The target is the co-chaperonin GroES, from bacteria.

Target sequence: MIEKIVPLSDRVLLKPIEADKITASGIILPDSVNKERPSLYEVVAVGPGKIDKNGNFVAIELQKGDRVISGQYSGDDVKVDDMTYKIVAYEYILAKISQ

Starting nanobody (VHH), numbered sequentially along the chain: QVQLQESGGGLVQPGGSLRLSCAASGTSFFPSLLGWYRQAPGKERELVASIDGLNEIYYAESVEGRFTISRDNVKNTLYLQMNSLKPEDTAMYYCRDFRHKSWGQGTQVTVSS

Every structure, contact and verdict on binding here is computed; none of it has been measured in an experiment.

The first mutant carries D52S, which swaps an acid in CDR2 for a small, neutral, polar side chain. Its predicted binding is unchanged, so the starting design remains the reference. In the reference, Asp52 hydrogen-bonds to the target's Ser9. Ser52 hardly reaches that residue, but the binder's Glu56 now hydrogen-bonds to it instead. The replacement bond may be why losing the acid costs so little in the model.

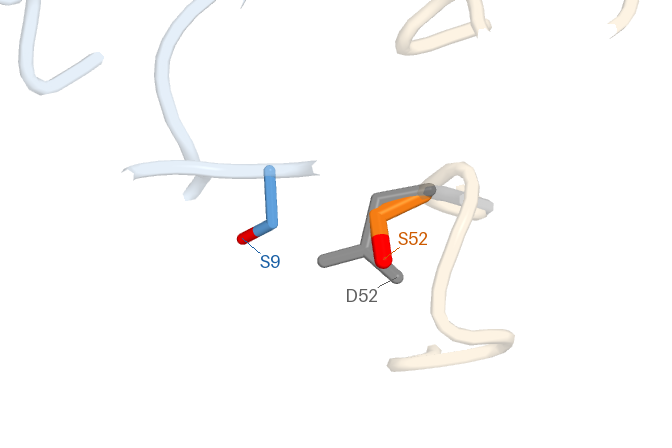
D52S in close-up, with the old side chain in gray, the new one in orange and the target's Ser9 in blue. In every panel, a dashed line is a polar contact in that particular model; only those that persist from model to model count as bonds in the text.

The next mutant, L54F, puts an aromatic ring in place of a branched aliphatic side chain, also in CDR2. It scores above the reference and replaces it. Leu54 sits against the target's Leu8 and Ser9; Phe54 keeps both and extends to Arg11. The hydrogen bond from Asp52 to Ser9 disappears from the model, so the gain comes in spite of that loss. A plausible reason is the larger surface of the phenyl ring.

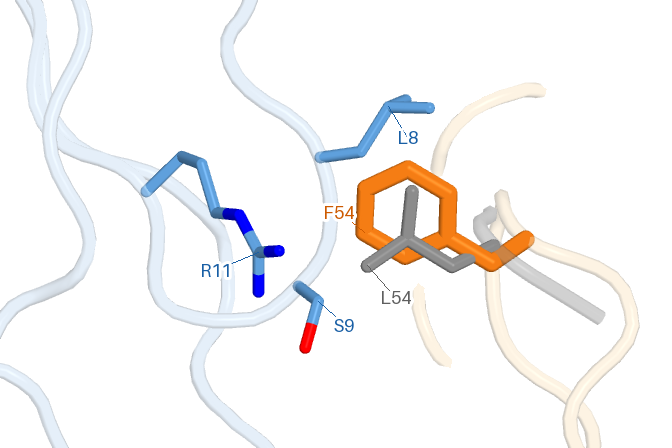
L54F in close-up, with the target's Leu8, Ser9 and Arg11.

On top of Phe54, the next mutant combines F29L in CDR1 with N55D in CDR2. One mutation trims an aromatic side chain to an aliphatic one; the other turns a neutral amide into an acid. Computed binding goes up, and both mutations are carried forward. Neither position has a steady contact with the target, before or after. The visible change is at the binder's Tyr58, which now also touches the target's Lys53. The added negative charge may suit a surface with lysines nearby, but the pair was not separated, and the contacts do not settle which mutation matters.

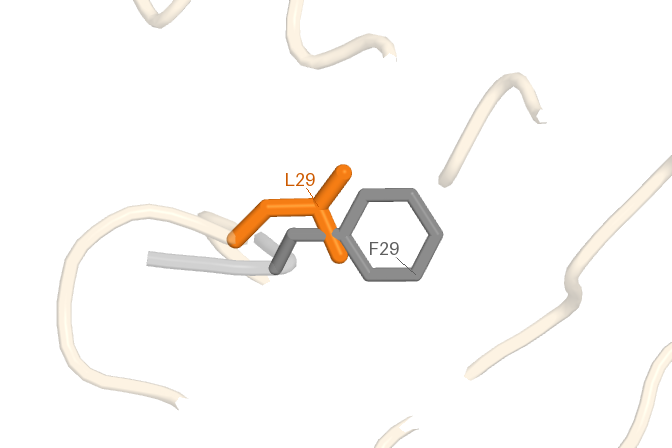
F29L in close-up; no target residue is close enough to be drawn.

G53I/R99M places a bulky aliphatic side chain where CDR2 has a glycine, and replaces a charged CDR3 arginine with an uncharged methionine. The double mutant scores far below the reference, which stays. Gly53 only grazes the target's Leu8, while Arg99 lies against Val6. In the mutant, neither new side chain is placed with any confidence. Bulk at 53 and lost charge at 99 are both possible causes, and this mutant cannot tell them apart.

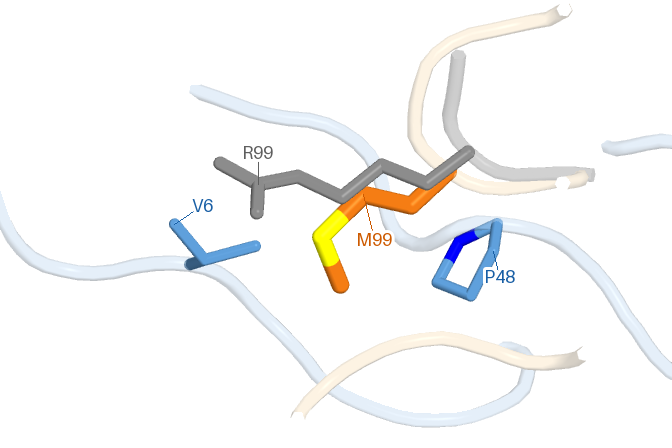
R99M in close-up, with the target's Val6 and Pro48.

F98Y adds a hydroxyl group to an aromatic ring in CDR3. Predicted binding is unchanged, and the reference keeps Phe98. That phenylalanine rests on the target's Ile51 and Phe57; Tyr98 holds on to Phe57 but loses its contact with Ile51. Keeping the aromatic ring may be enough to preserve the score, even with one contact fewer.

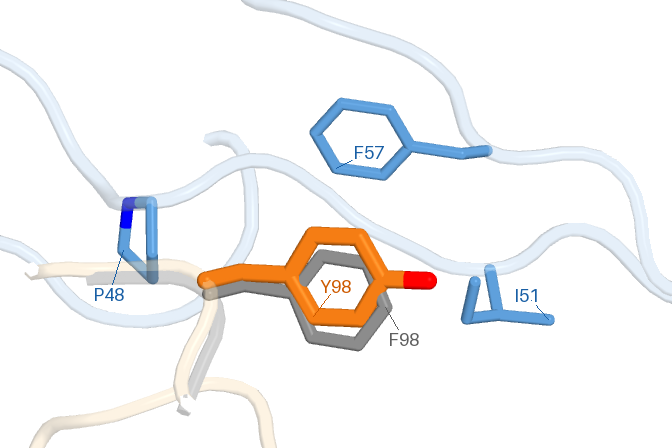
F98Y in close-up, with the target's Pro48, Ile51 and Phe57.

L33W exchanges a medium-sized aliphatic side chain in CDR1 for the largest aromatic one. Computed binding goes down by a wide margin, and Leu33 stays in the reference. Leu33 touches four target residues: Pro48, Lys50, Ile51 and Phe57. Trp33 has no reliable position in the model. With so many neighbors around the leucine, the likeliest explanation is size: the indole may be too big for the space.

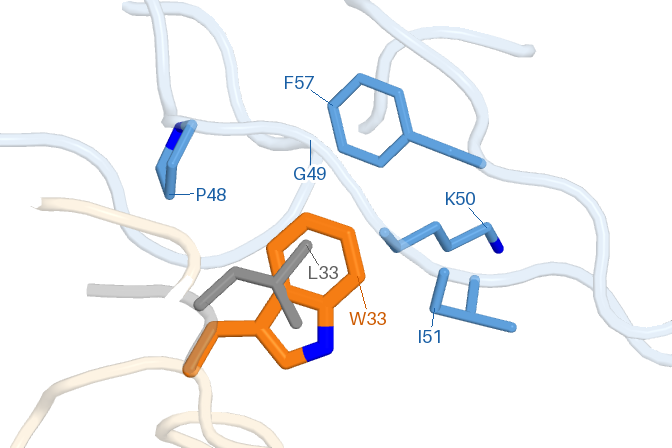
L33W in close-up, with the target's Pro48, Gly49, Lys50, Ile51 and Phe57.

P31L/Y58G changes a CDR1 proline to leucine and strips a CDR2 tyrosine down to glycine, which has no side chain. The mutant is expected to hurt binding badly, and the reference stands. Tyr58 contacts the target's Ile51, Lys53, Asn54 and Gly55, and Gly58 keeps no steady contact with any of them. At position 31 the contact moves from Val6 to Leu8. Arg99 gains a hydrogen bond to the backbone of Pro7 and a contact with Pro48, yet the score still falls. Losing the tyrosine ring is a reasonable suspect, though P31L may contribute.

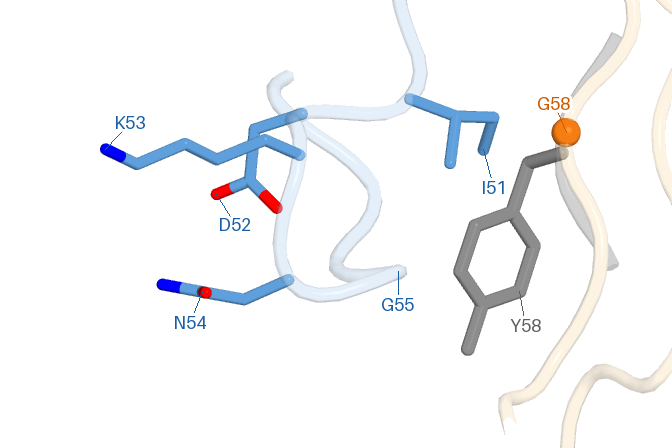
Y58G in close-up, with the target's Ile51, Asp52, Lys53, Asn54 and Gly55.

F54Y/Y58Q makes two changes in CDR2: a hydroxyl added to the ring at 54, and a flexible amide in place of the ring at 58. It scores far below the reference, so neither mutation is kept. Tyr54 still sits on the target's Leu8 and Ser9 and now hydrogen-bonds to Arg11. Gln58 retains only Ile51 and gives up Lys53, Asn54 and Gly55. The narrower contact at 58 fits the drop, since glutamine offers no aromatic surface, but the two effects are not separated.

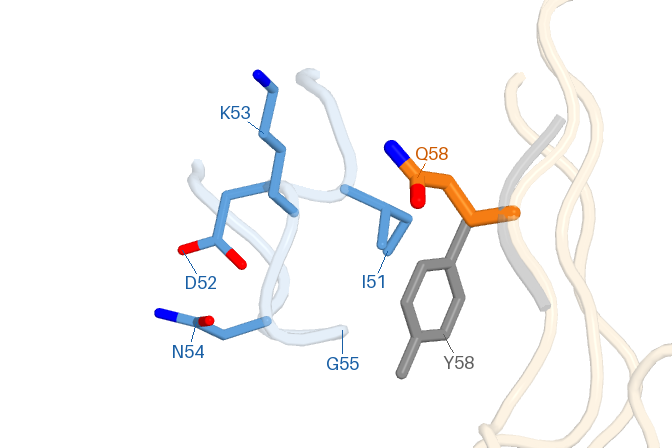
Y58Q in close-up, with the target's Ile51, Asp52, Lys53, Asn54 and Gly55.

P31N/F98L introduces a polar amide in CDR1 and replaces the CDR3 phenylalanine with a leucine. Predicted binding is strongly reduced, and the reference is unaltered. The contact list gives little warning of this. Asn31 touches the target's Leu8 as well as Val6, and Leu98 still meets Ile51 and Phe57. Asp52 regains its hydrogen bond to Ser9, while Arg99 shifts from Val6 to Pro48. The loss of aromatic character at 98 may matter, but the contacts alone do not explain the result.

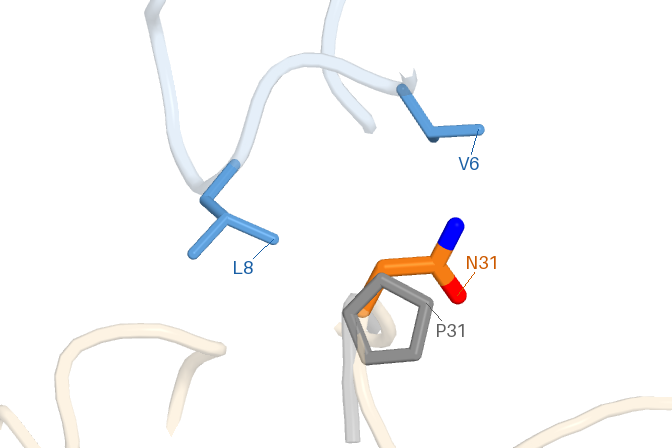
P31N in close-up, with the target's Val6 and Leu8.

F30W/F54L enlarges one aromatic side chain in CDR1 and returns position 54 in CDR2 to its original leucine. The mutant scores far below the reference, which keeps both phenylalanines. Trp30 still lies on the target's Leu8, just as Phe30 does. Leu54 keeps Leu8 and Ser9 but loses Arg11. The smaller side chain at 54 may account for part of the fall; how much belongs to the bulkier Trp30 is unknown.

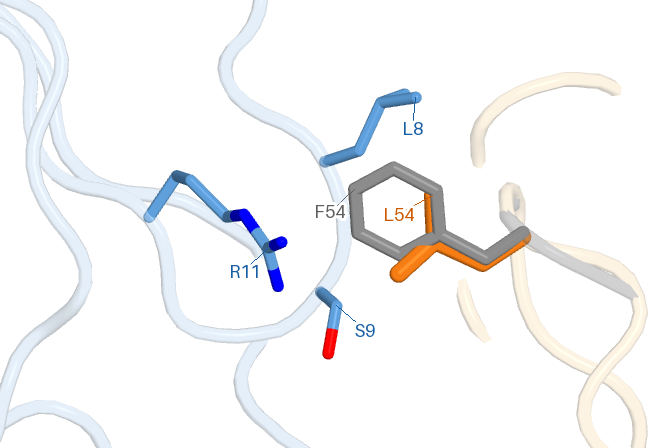
F54L in close-up, with the target's Leu8, Ser9 and Arg11.

S32H/S50D replaces two small serines, the first in CDR1 with a larger histidine and the second in CDR2 with an acid. Computed binding goes down sharply, and both serines stay. Each has only a marginal contact in the reference, Ser32 with the target's Pro48 and Ser50 with Ile51. Neither replacement is confidently placed. A charge beside the greasy Ile51 is a poor match on general grounds, and histidine may be too large at 32, but the mutant does not show which is to blame.

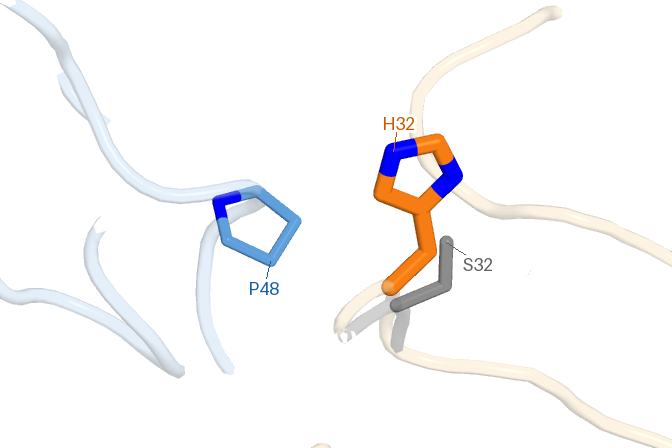
S32H in close-up, with the target's Pro48.

S32T/F54L adds one methyl group at position 32 in CDR1 and again puts leucine at 54 in CDR2. Predicted binding is much reduced, and the reference does not change. Thr32 grazes the target's Pro48 much as Ser32 does. Leu54 loses Arg11 while keeping Leu8 and Ser9, and Asp52 regains its hydrogen bond to Ser9. The smaller side chain at 54 is a possible cause, but these modest shifts do not really explain so large a fall.

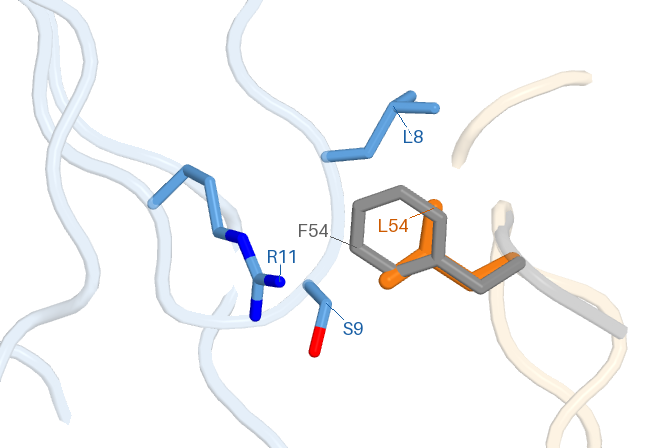
F54L in close-up, with the target's Leu8, Ser9 and Arg11.

D52I/R99K replaces the CDR2 acid with a greasy side chain and the CDR3 arginine with lysine, which keeps the positive charge. The mutant is expected to hurt binding severely, so the reference holds. Before the change, Asp52 just grazes the target's Ser9 and Arg99 lies on Val6. Afterwards, neither side chain has a dependable position. An aliphatic group is a weak partner for polar Ser9, and lysine lacks arginine's broad, flat head group; either could contribute.

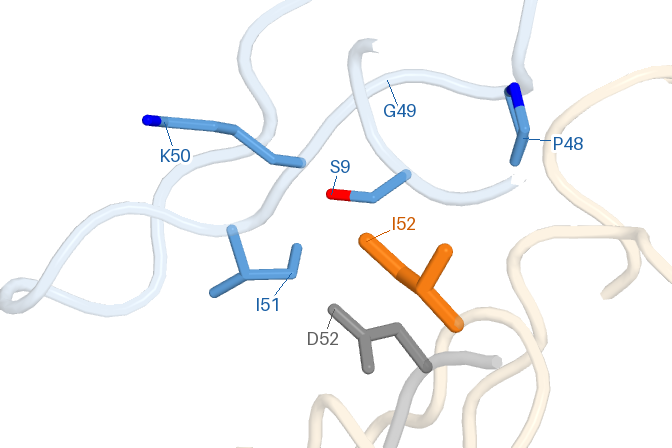
D52I in close-up, with the target's Ser9, Pro48, Gly49, Lys50 and Ile51.

S28E/P31T makes two changes in CDR1, putting an acid at 28 and a small, branched, polar side chain at 31. It scores above the reference, and both mutations are carried forward. Glu28 has no steady contact with the target. Thr31 touches Leu8 as well as Val6, where Pro31 meets Val6 alone. Asp52 hydrogen-bonds to Ser9 again, and Arg99 moves from Val6 to Pro48. Threonine's mix of methyl and hydroxyl may suit this spot, but the share owed to Glu28 is unresolved.

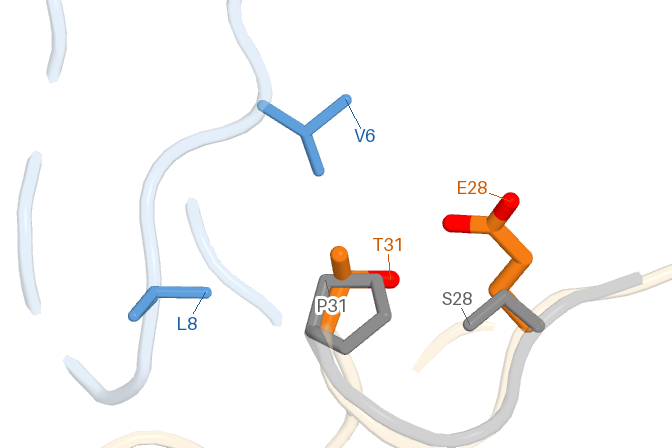
P31T and S28E in close-up, with the target's Val6 and Leu8.

D52E lengthens the CDR2 acid by one carbon and keeps its charge. Computed binding goes down by a large amount, and Asp52 stays in the reference. Glu52 still hydrogen-bonds to the target's Ser9 and also rests against it. Around it, however, Phe54 loses its contacts with Ser9 and Arg11, while Phe30 gains Leu8 and Arg99 gains Gly47. The extra length probably crowds Phe54 away from its place, so keeping the hydrogen bond does not rescue the score.

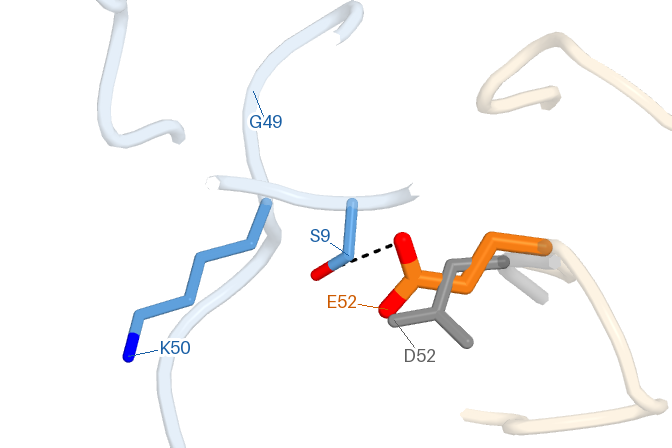
D52E in close-up, with the target's Ser9, Gly49 and Lys50.

T31I/F54L makes position 31 in CDR1 fully aliphatic and once more sets leucine at 54 in CDR2. Predicted binding is unchanged, and the reference keeps Thr31 and Phe54. Ile31 touches the target's Val6 and Leu8, as Thr31 does. Leu54 loses Arg11, while Phe30 picks up a contact with Leu8. The greasy isoleucine may offset the smaller side chain at 54, though the pair cannot prove it.

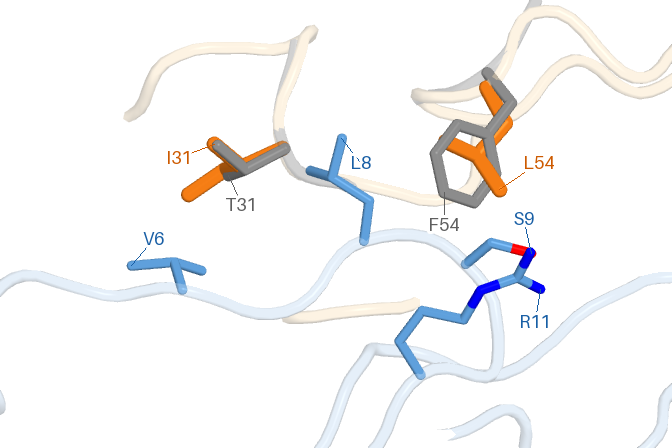
T31I and F54L in close-up, with the target's Val6, Leu8, Ser9 and Arg11.

Y58W/F98W installs tryptophan at two aromatic positions, one in CDR2 and one in CDR3. The mutant scores level with the reference, which is retained. Trp58 keeps the target's Ile51, Lys53, Asn54 and Gly55 and adds a hydrogen bond to the backbone of Lys53. Trp98 still covers Ile51 and Phe57. Both sites seem to tolerate a larger ring, but the additional bond brings no predicted gain.

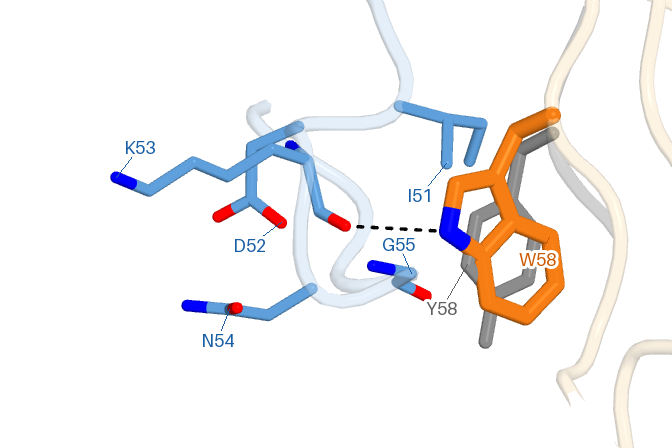
Y58W in close-up, with the target's Ile51, Asp52, Lys53, Asn54 and Gly55.

Y58A cuts the CDR2 tyrosine back to a single methyl group, with nothing else altered. Predicted binding is reduced, plainly though not drastically, and Tyr58 stays. Of the four target residues that Tyr58 contacts, Ala58 only grazes Ile51. The simplest reading is lost surface: alanine is too small to replace the ring.

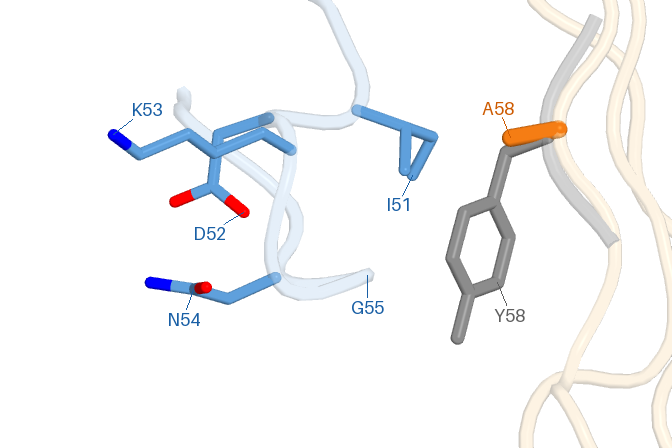
Y58A in close-up, with the target's Ile51, Asp52, Lys53, Asn54 and Gly55.

The best design is therefore the reference that came out of S28E/P31T. It combines S28E, F29L, P31T, L54F and N55D, and it scores far above the starting nanobody.

Final sequence: QVQLQESGGGLVQPGGSLRLSCAASGTELFTSLLGWYRQAPGKERELVASIDGFDEIYYAESVEGRFTISRDNVKNTLYLQMNSLKPEDTAMYYCRDFRHKSWGQGTQVTVSS

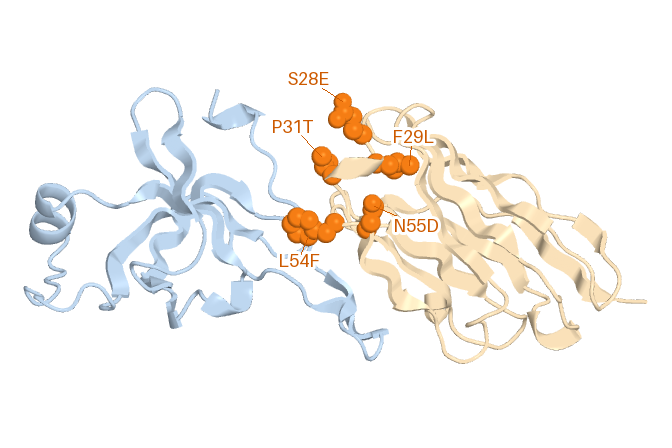
The whole final complex, with the target in pale blue, the binder in pale orange and the side chains that differ from the start shown as orange spheres.

The predictions favor a binder that covers the target's greasy patch around Ile51 and Phe57 and also reaches the loop from Val6 to Ser9. Position 58 wants an aromatic ring: alanine alone lowers the score, the mutants with glycine or glutamine fall further, and tryptophan is tolerated. Position 98 also appears to want a ring, since tyrosine and tryptophan hold level, while leucine has failed only alongside P31N. Position 33 favors leucine over tryptophan, which is probably too large.

At 54, phenylalanine beats leucine when tested alone, but leucine costs nothing when paired with T31I, so the preference depends on its surroundings. At 31, threonine belongs to a winning pair and isoleucine to a neutral one, so a small branched side chain touching Val6 and Leu8 looks suitable. At 52, a short polar side chain is the safer choice: serine matched aspartate in the starting design, whereas the longer glutamate scores far worse. Arginine at 99 is worth keeping, as both mutants without it drop sharply, though each carried a second mutation.

The acids at 28 and 55 arrived in winning pairs without touching the target, so their value is likely but unproven. The predictions advise against bulk at 53, or a histidine at 32 together with an acid at 50, with the caution that these changes were never tested singly.